Target sequence: MMHLLVVTASLRAPWCTSLKDKRSVVKPLVQKIRQQFNVSANESGHQDSHTMMEITIAGLSFDTASGDSLNEALYGFIQRNTQAEIIAWDAEYR

Starting binder sequence: MSEAIKEMAREMEEFISELTDEDLELLEDVVEKELESYIKKGKTKDERYKILKMLLNIAKEKMKNQ

Co-folded model of the target and the binder:
Amino acid sequence: MMHLLVVTASLRAPWCTSLKDKRSVVKPLVQKIRQQFNVSANESGHQDSHTMMEITIAGLSFDTASGDSLNEALYGFIQRNTQAEIIAWDAEYR
Amino acid sequence: MSEAIKEMAREMEEFISELTDEDLELLEDVVEKELESYIKKGKTKDERYKILKMLLNIAKEKMKNQ
């Protein structure tokens, strides 16, 4: 059965002191996610915060096992590819 | 058209009918990325590619009627 996996990831980069600093963290991360996975990935919240960011990631799965694998891979990839701390992870199947 | 293809099309239409406009835009974006990956790999005869093309067509029809 087909599902749309939608992940809303909230991250914190406490060393950022400006929106420019935060963009230098979030933009490369989003680009790496798009390069590594066949997913939609965009900054979707906390645009006015210097230290907080929200990224919405969407992926298509044709069964629960592949959707769960994608969710796990996204989490691990983000952890390895940014110094920002993951502070919330909401994964839903639509 | 075979019974299996008709059943798949019904499942796709049902899936898409339950999506919000925002989720439908996300779906279209991700399916286009998947299709581009198959094209780059030269796998346009793959069954999964054909399934993704069908899904994209159904999603675009839904968006056209909004």
């Amino acid at each position: 059965m087909m599902h749309l996996l939608v992940v809303t990831a909230s991250l914190r980069a406490p060393w950022c002191t400006s929106l420019k600093d935060k963009r230098s963290v979030v933009k490369p991360l989003v680009q790496k996610i798009r390069q590594q996975f066949n997913v939609s990935a965009n900054e979707s919240g906390h645009q006015d915060s210097h230290t907080m960011m929200e990224i919405t990631i969407a992926g298509l799965s044709f069964d629960t096992a592949s959707g769960d694998s994608l969710n796990e891979a996204l989490y691990g990839f983000i952890q390895r590819n940014t110094q920002a701390e993951i502070i919330a992870w909401d994964a839903e199947y639509r | 058209m075979s019974e299996a293809i008709k059943e798949m099309a019904r499942e796709m239409e049902e899936f898409i009918s339950e999506l919000t406009d925002e989720d439908l835009e996300l779906l279209e974006d991700v399916v286009e990325k998947e299709l581009e990956s198959y094209i780059k790999k030269g796998k346009t005869k793959d069954e999964r590619y054909k399934i993704l093309k069908m899904l994209l067509n159904i999603a675009k029809e839904k968006m056209k009627n909004q």

The target was a DUF503 domain-containing protein from a Clostridiales bacterium, and the binder was a 66-residue helical minibinder. The site was a largely hydrophobic face of the target's strands, including Leu4, Val6, Ala58, Gly59 and Leu60, together with polar Ser40 and Arg94 and loop residues Met2, Asn38, Val39 and Phe62. Binder helix 2 lay across this face, helix 1 met the target's N-terminal residues, and helix 3 covered target Phe62. Nothing was tested in the laboratory: all structures and effects on binding were computed predictions.

In step 1, L19M/R48Y came out behind the starting design, the initial baseline, in the prediction. In the binder's loop, Leu19 had touched target Arg94, whereas Met19 touched target Leu4. Tyr48 in helix 3 kept arginine's contact with target Phe62. Binder Phe15 and Ile51 lost target Leu4 and Phe62, respectively, which may explain the decline.

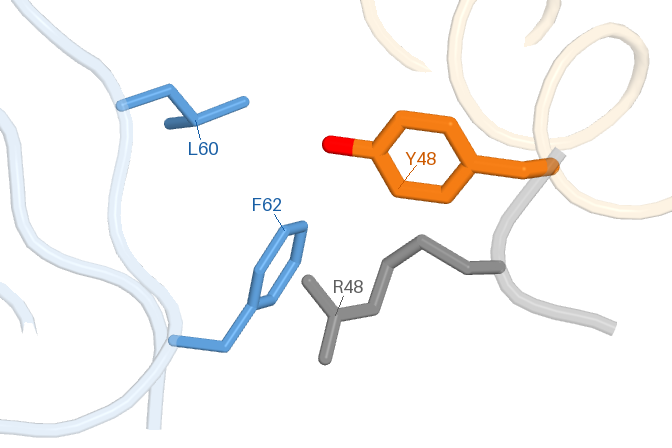
R48Y beside target Leu60 and Phe62, with the old side chain in gray, the new one in orange and target residues in blue. Dashes in these pictures mark polar contacts in a single prediction; the text counts only contacts that most of the models share.

Step 2, D23E/R48K, was predicted to be deleterious. Glu23 in binder helix 2 preserved the salt bridge to target Arg94, but the longer side chain brought its negative charge near target Glu92. Binder Lys48 did not maintain the contact with target Phe62. Either repulsion or lost packing could have been responsible.

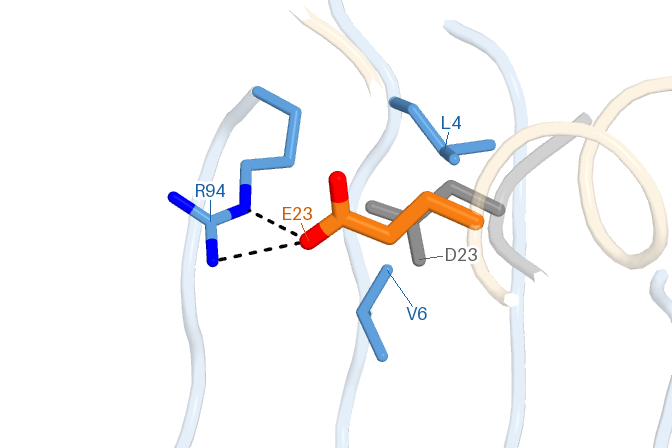
D23E with target Leu4, Val6 and Arg94.

In step 3, D23W/D29Y greatly underperformed the baseline in silico. The two helix 2 aspartates had supplied a salt bridge to target Arg94 and a hydrogen bond to target Ser40. With bulky aromatic rings in their place, the binder could not be positioned reliably, leaving its new contacts unknown.

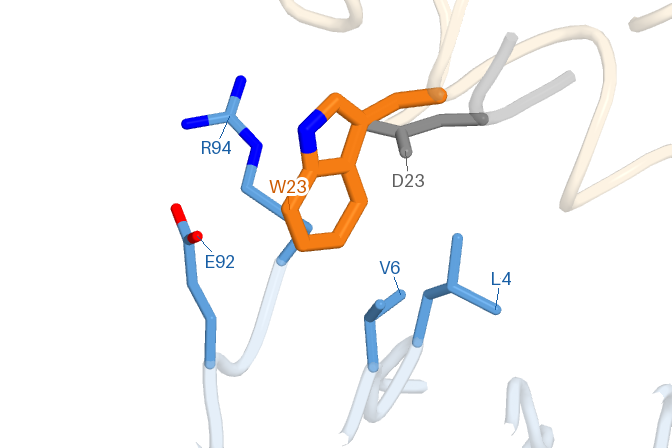
D23W near target Leu4, Val6, Glu92 and Arg94.

E34L/L55I, in step 4, fell far behind in the prediction. Binder Glu34 in helix 2 had rested against target Asn38, and Leu55 in helix 3 against target Met2 and Leu60. Isoleucine branches closer to the backbone than leucine and may have fitted poorly, but no dependable complex emerged to show which mutation mattered.

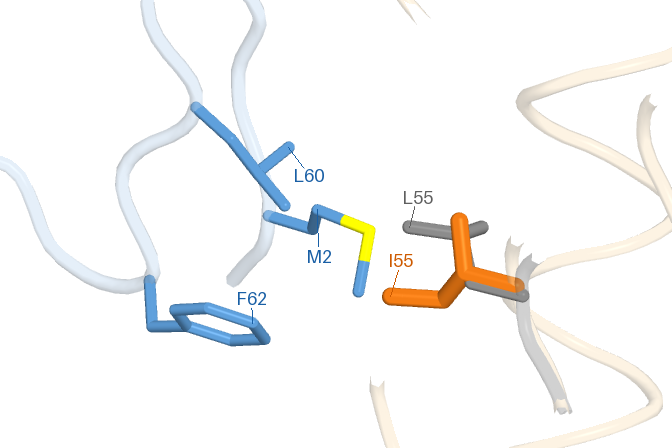
L55I overlaid on the baseline pose, with target Met2, Leu60 and Phe62.

Step 5 introduced L19P/L52E, which was predicted to be strongly deleterious. The two binder leucines had contacted target Arg94 and Phe62, respectively, and the variant's placement was uncertain. Proline may have constrained the loop, while glutamate would be a poor partner for a nonpolar aromatic ring.

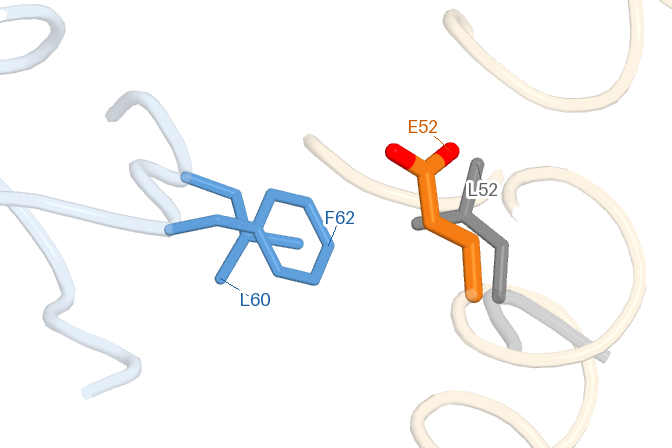
L52E overlaid on the baseline pose, with target Leu60 and Phe62.

In step 6, L19D/E34N underperformed by a wide margin in silico. Short polar groups replaced the binder side chains that had reached target Arg94 and Asn38, and no trustworthy arrangement was obtained. Although aspartate can pair with arginine, the reduced nonpolar surface at both positions may have counted for more.

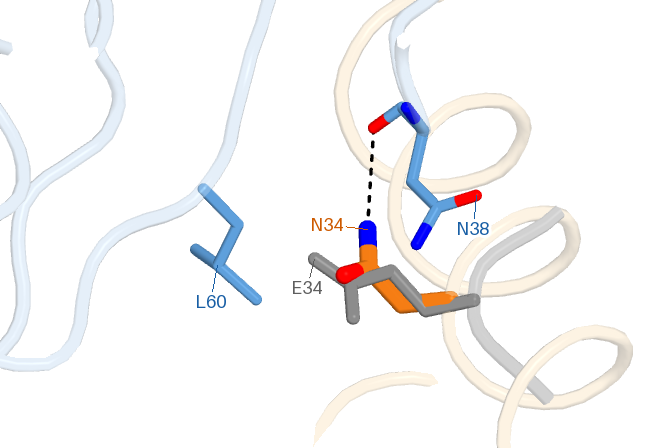
E34N with target Asn38 and Leu60.

Step 7, F15W/V30H, came out far behind in the prediction. Trp15 in binder helix 1 kept phenylalanine's contacts with target Met2, His3 and Leu4, added Leu60 and hydrogen-bonded to the Arg94 backbone. In helix 2, Val30 had touched target Val39 and Gly59, whereas His30 lay against target Gly59 and Leu60 and hydrogen-bonded to the Asn38 and Leu60 backbones. Binder Ile51 lost target Phe62, but the contacts did not account for so large a decline.

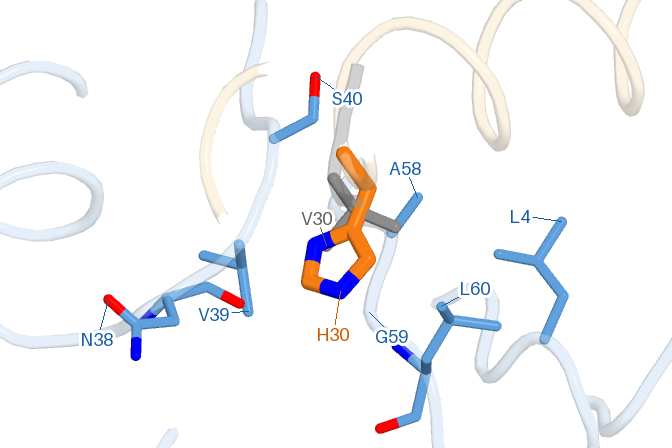
V30H among target Asn38, Val39, Gly59 and Leu60.

For step 8, D23E/R48Y, the predicted effect was deleterious. Binder Glu23 retained the salt bridge to target Arg94, and binder Tyr48 stayed against target Phe62. The cost may have been indirect, since binder Leu19 and Ile51 lost their respective contacts with those same target residues.

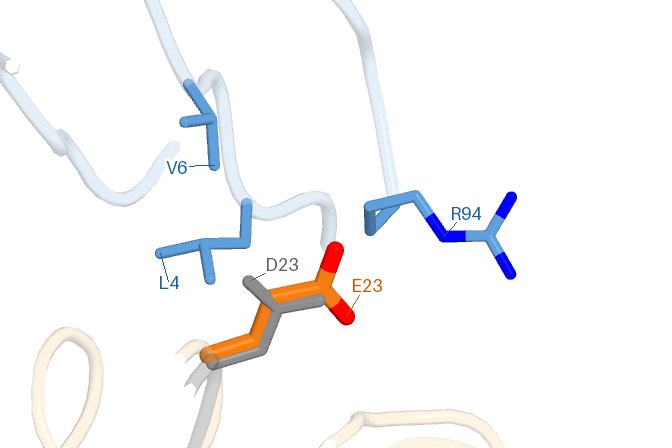
D23E beside target Leu4, Val6 and Arg94.

In step 9, L26M/E34M greatly outperformed the starting design in silico and became the baseline. On binder helix 2, Met26 kept leucine's contacts with target Val6 and Ala58 and extended to Ser40 and Thr56. Binder Met34 remained against target Asn38 and also reached Leu60. Elsewhere, binder Asp23 gained target Leu4, while binder Ile51 lost target Phe62. Flexible, uncharged methionines probably covered this hydrophobic face more fully, although their separate contributions were not resolved.

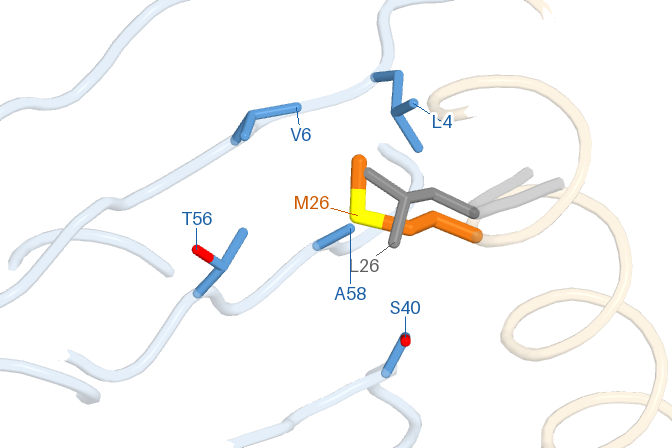
L26M with target Leu4, Val6, Ser40, Thr56 and Ala58.

Step 10, F15W/D23E, came out behind the new baseline in the prediction. In that baseline, binder Phe15 contacted target Met2, His3, Leu4 and Leu60, and binder Asp23 contacted target Leu4 and Arg94. The variant docked differently: its Trp15 lay against target Val39, Ser40, Ala58 and Leu60 and hydrogen-bonded to the Asn38 backbone. Its Glu23 moved to target Met2 and Leu60, a probably unfavorable exchange of a salt bridge for nonpolar neighbors.

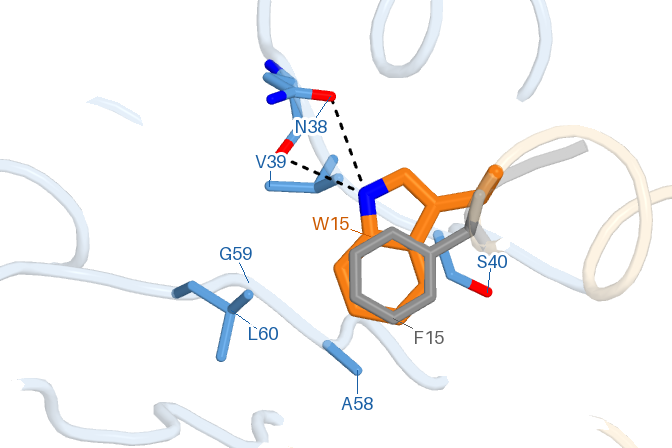
F15W with the baseline binder overlaid on the new pose, near target Asn38, Val39, Ser40, Ala58 and Leu60.

D23E/V30A was predicted to be strongly deleterious in step 11. The baseline's Val30 sat amid target Val39, Ser40, Ala58, Gly59 and Leu60. In the repositioned binder, Ala30 instead met target Leu4 and Arg94, and Glu23 met target Met2 and Leu60 with no salt bridge. Less central packing and a longer acid may together have disfavored the original arrangement.

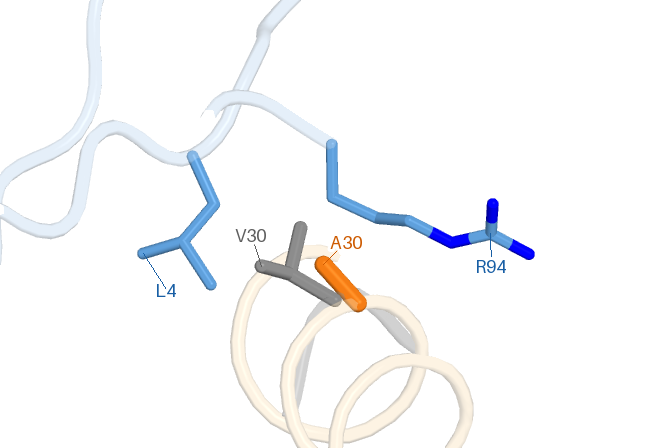
V30A with the baseline binder overlaid on the new pose, near target Leu4 and Arg94.

In step 12, F15L/M26V underperformed severely in silico. Both mutations shrank binder side chains, one facing the target's N-terminal residues and Leu60, the other spanning target Val6, Ser40, Thr56 and Ala58. No reliable docking was found, suggesting that hydrophobicity without sufficient reach was inadequate at one or both positions.

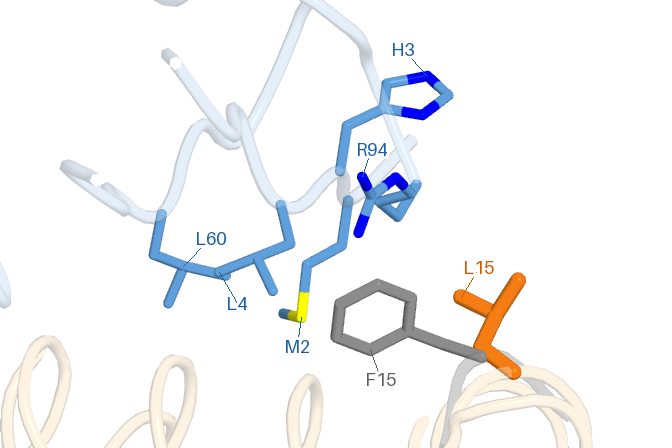
F15L overlaid on the baseline pose, with target Met2, His3, Leu4, Leu60 and Arg94.

Step 13, F15A/D23E, finished far behind in the prediction. Binder Ala15 made no persistent contact where the ring had covered target Met2, His3, Leu4 and Leu60. The binder shifted, and its Glu23 only grazed target Met2 and Phe62 instead of pairing with Arg94. Losing both the aromatic packing and the salt bridge plausibly explained the result.

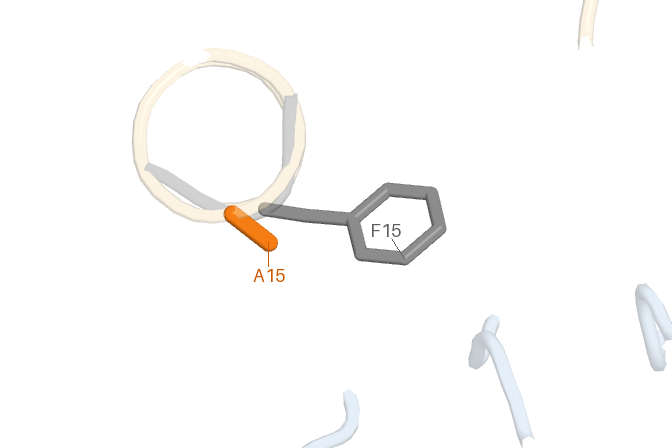
F15A with the baseline binder overlaid on the new pose and no target residue near enough to draw.

In step 14, D29E/L55R had a large deleterious predicted effect. Binder Glu29 kept aspartate's hydrogen bond and packing with target Ser40, whereas binder Arg55 gave up leucine's contacts with target Met2 and Leu60. A new contact between binder Leu27 and target Leu60 did not compensate. Introducing a charge at that nonpolar patch seemed the likelier cause, though it was not tested alone.

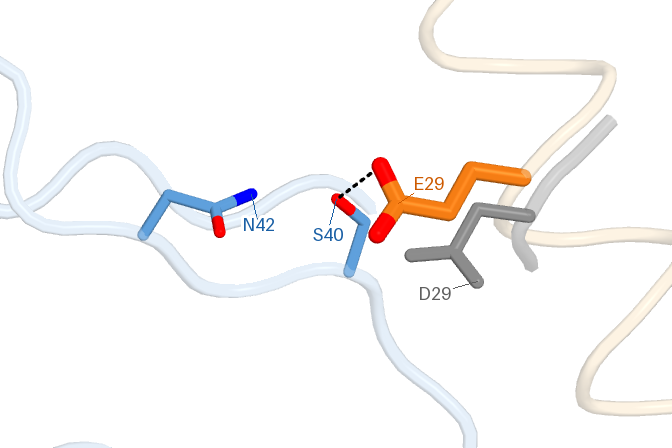
D29E with target Ser40 and Asn42.

F15M/D29G, in step 15, greatly underperformed the baseline in silico. The binder adopted another pose, in which its Met15 left the target's N-terminal residues to lie against Asn38, Val39 and Leu60, with a backbone hydrogen bond to Asn38. Binder Gly29 lost the interaction with target Ser40. Removing the ring may have loosened helix 1 from its site, and glycine may have destabilized helix 2.

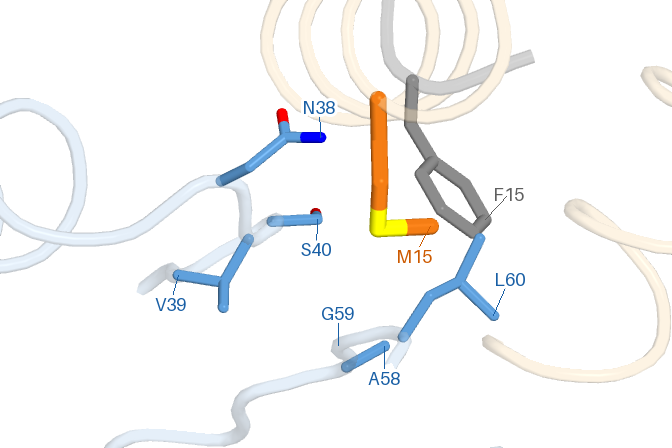
F15M with the baseline binder overlaid on the new pose, near target Asn38, Val39 and Leu60.

Step 16, M26I/L55F, trailed far behind in the prediction. The complex was too uncertain for contacts to be assigned. Binder Ile26 may have lacked methionine's reach toward target Ser40 and Thr56, or binder Phe55 may have been too bulky where leucine had met target Met2 and Leu60.

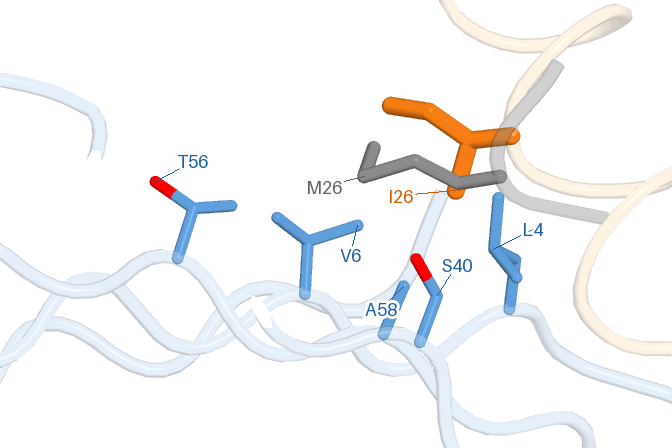
M26I beside target Val6, Ser40, Thr56 and Ala58.

In step 17, D23S/V30D was predicted to be highly deleterious. No credible binding geometry resulted. Binder Ser23 could not reproduce the salt bridge to target Arg94, and in the baseline pose binder Asp30 would probably have buried a charge where valine had met target Val39, Ala58 and Leu60.

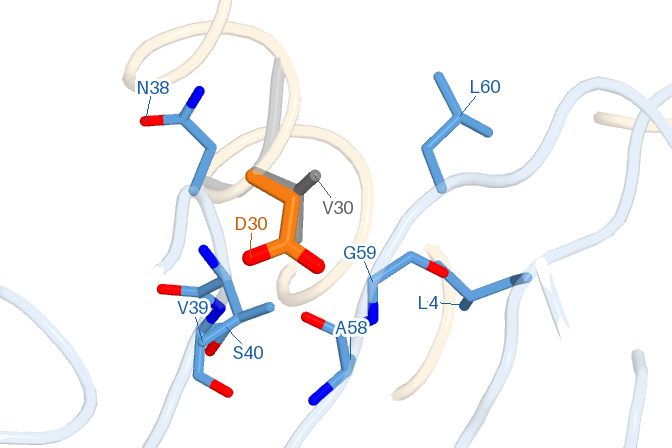
V30D overlaid on the baseline pose, with target Val39, Ser40, Ala58, Gly59 and Leu60.

Step 18, D29V/V30S, came out ahead in the prediction and became the baseline. Binder Val29 stayed against target Ser40 without aspartate's hydrogen bond. Binder Ser30 gave up much of valine's packing but kept target Gly59 and hydrogen-bonded to the Asn38 and Leu60 backbones. Binder Leu27 and Val31 gained contact with target Leu60, and binder Lys33 formed a hydrogen bond to the backbone of target Arg34. A small hydroxyl group and the removal of a charge may together have let helix 2 settle closer.

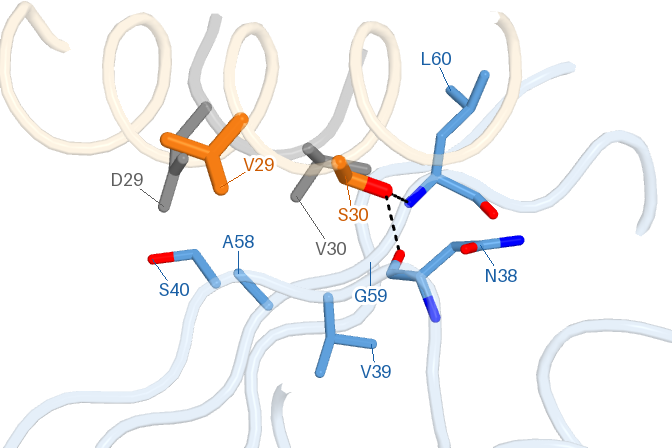
D29V/V30S with target Asn38, Val39, Ser40, Ala58, Gly59 and Leu60.

In step 19, F15W/S37T was predicted to be neutral and was not retained. Binder Trp15 kept target His3, Leu4 and Leu60 but exchanged Met2 for Arg94, also hydrogen-bonding to its backbone. Thr37 in binder helix 2 hydrogen-bonded to target Asn38, which serine had only brushed. Binder Lys33 traded packing against target Val39 for a hydrogen bond to its backbone, and binder Ile51 gained target Met2. The gains and losses apparently balanced.

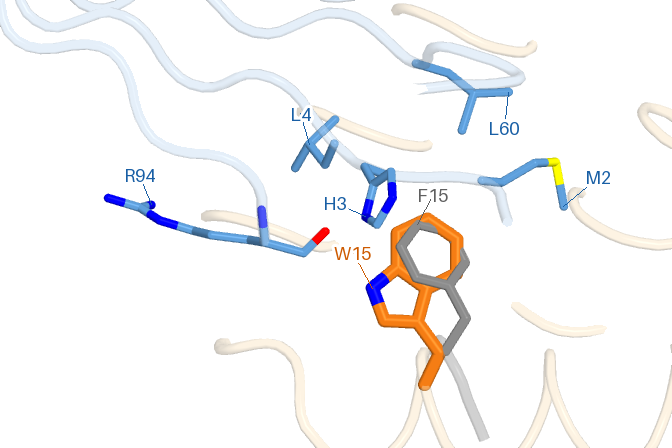
F15W with target Met2, His3, Leu4, Leu60 and Arg94.

The best design overall carried L26M/D29V/V30S/E34M, from steps 9 and 18. It came out far ahead of the starting design in the prediction, and its interface was modelled with confidence.

Final binder sequence: MSEAIKEMAREMEEFISELTDEDLEMLEVSVEKMLESYIKKGKTKDERYKILKMLLNIAKEKMKNQ

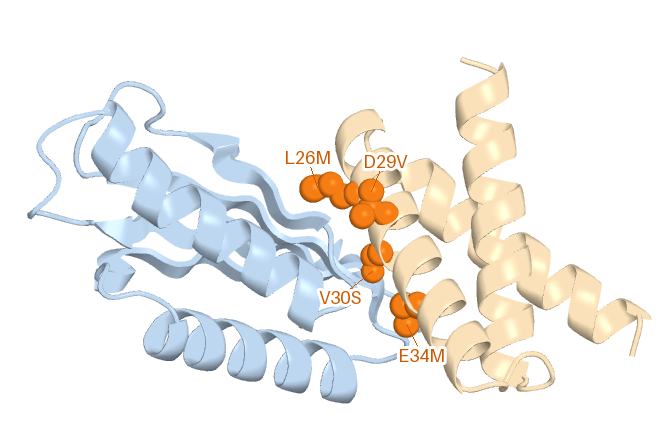
The final complex, with the target in pale blue, the binder in pale orange and side chains that differ from the start as orange spheres.

The predictions favored a binder whose helix 2 covered the target's strands with long, flexible, nonpolar side chains: Met26 against target Val6, Ser40, Thr56 and Ala58, and Met34 against target Asn38, Leu60 and Phe62. Between them, the preferred binder pair was Val29 against target Ser40 and a small Ser30 hydrogen-bonded to the target backbone. Around this center, the favored design kept an aromatic ring at binder position 15 over the target's N-terminal residues, Asp23 paired with target Arg94, and Leu19 beside that arginine. On helix 3, it kept Arg48 and Leu52 against target Phe62, and Leu55 against target Met2 and Leu60.

Because all mutations came in pairs, the preferences at single positions remained inferences. The predictions disfavored variants with a smaller, nonaromatic residue at binder position 15, a β-branched residue at 26, histidine, aspartate or alanine at 30, or any tested replacement at 19, 23, 48, 52 or 55, including conservative ones. Extra hydrogen bonds did not by themselves ensure a predicted gain; the favored changes extended nonpolar packing while preserving the original pose.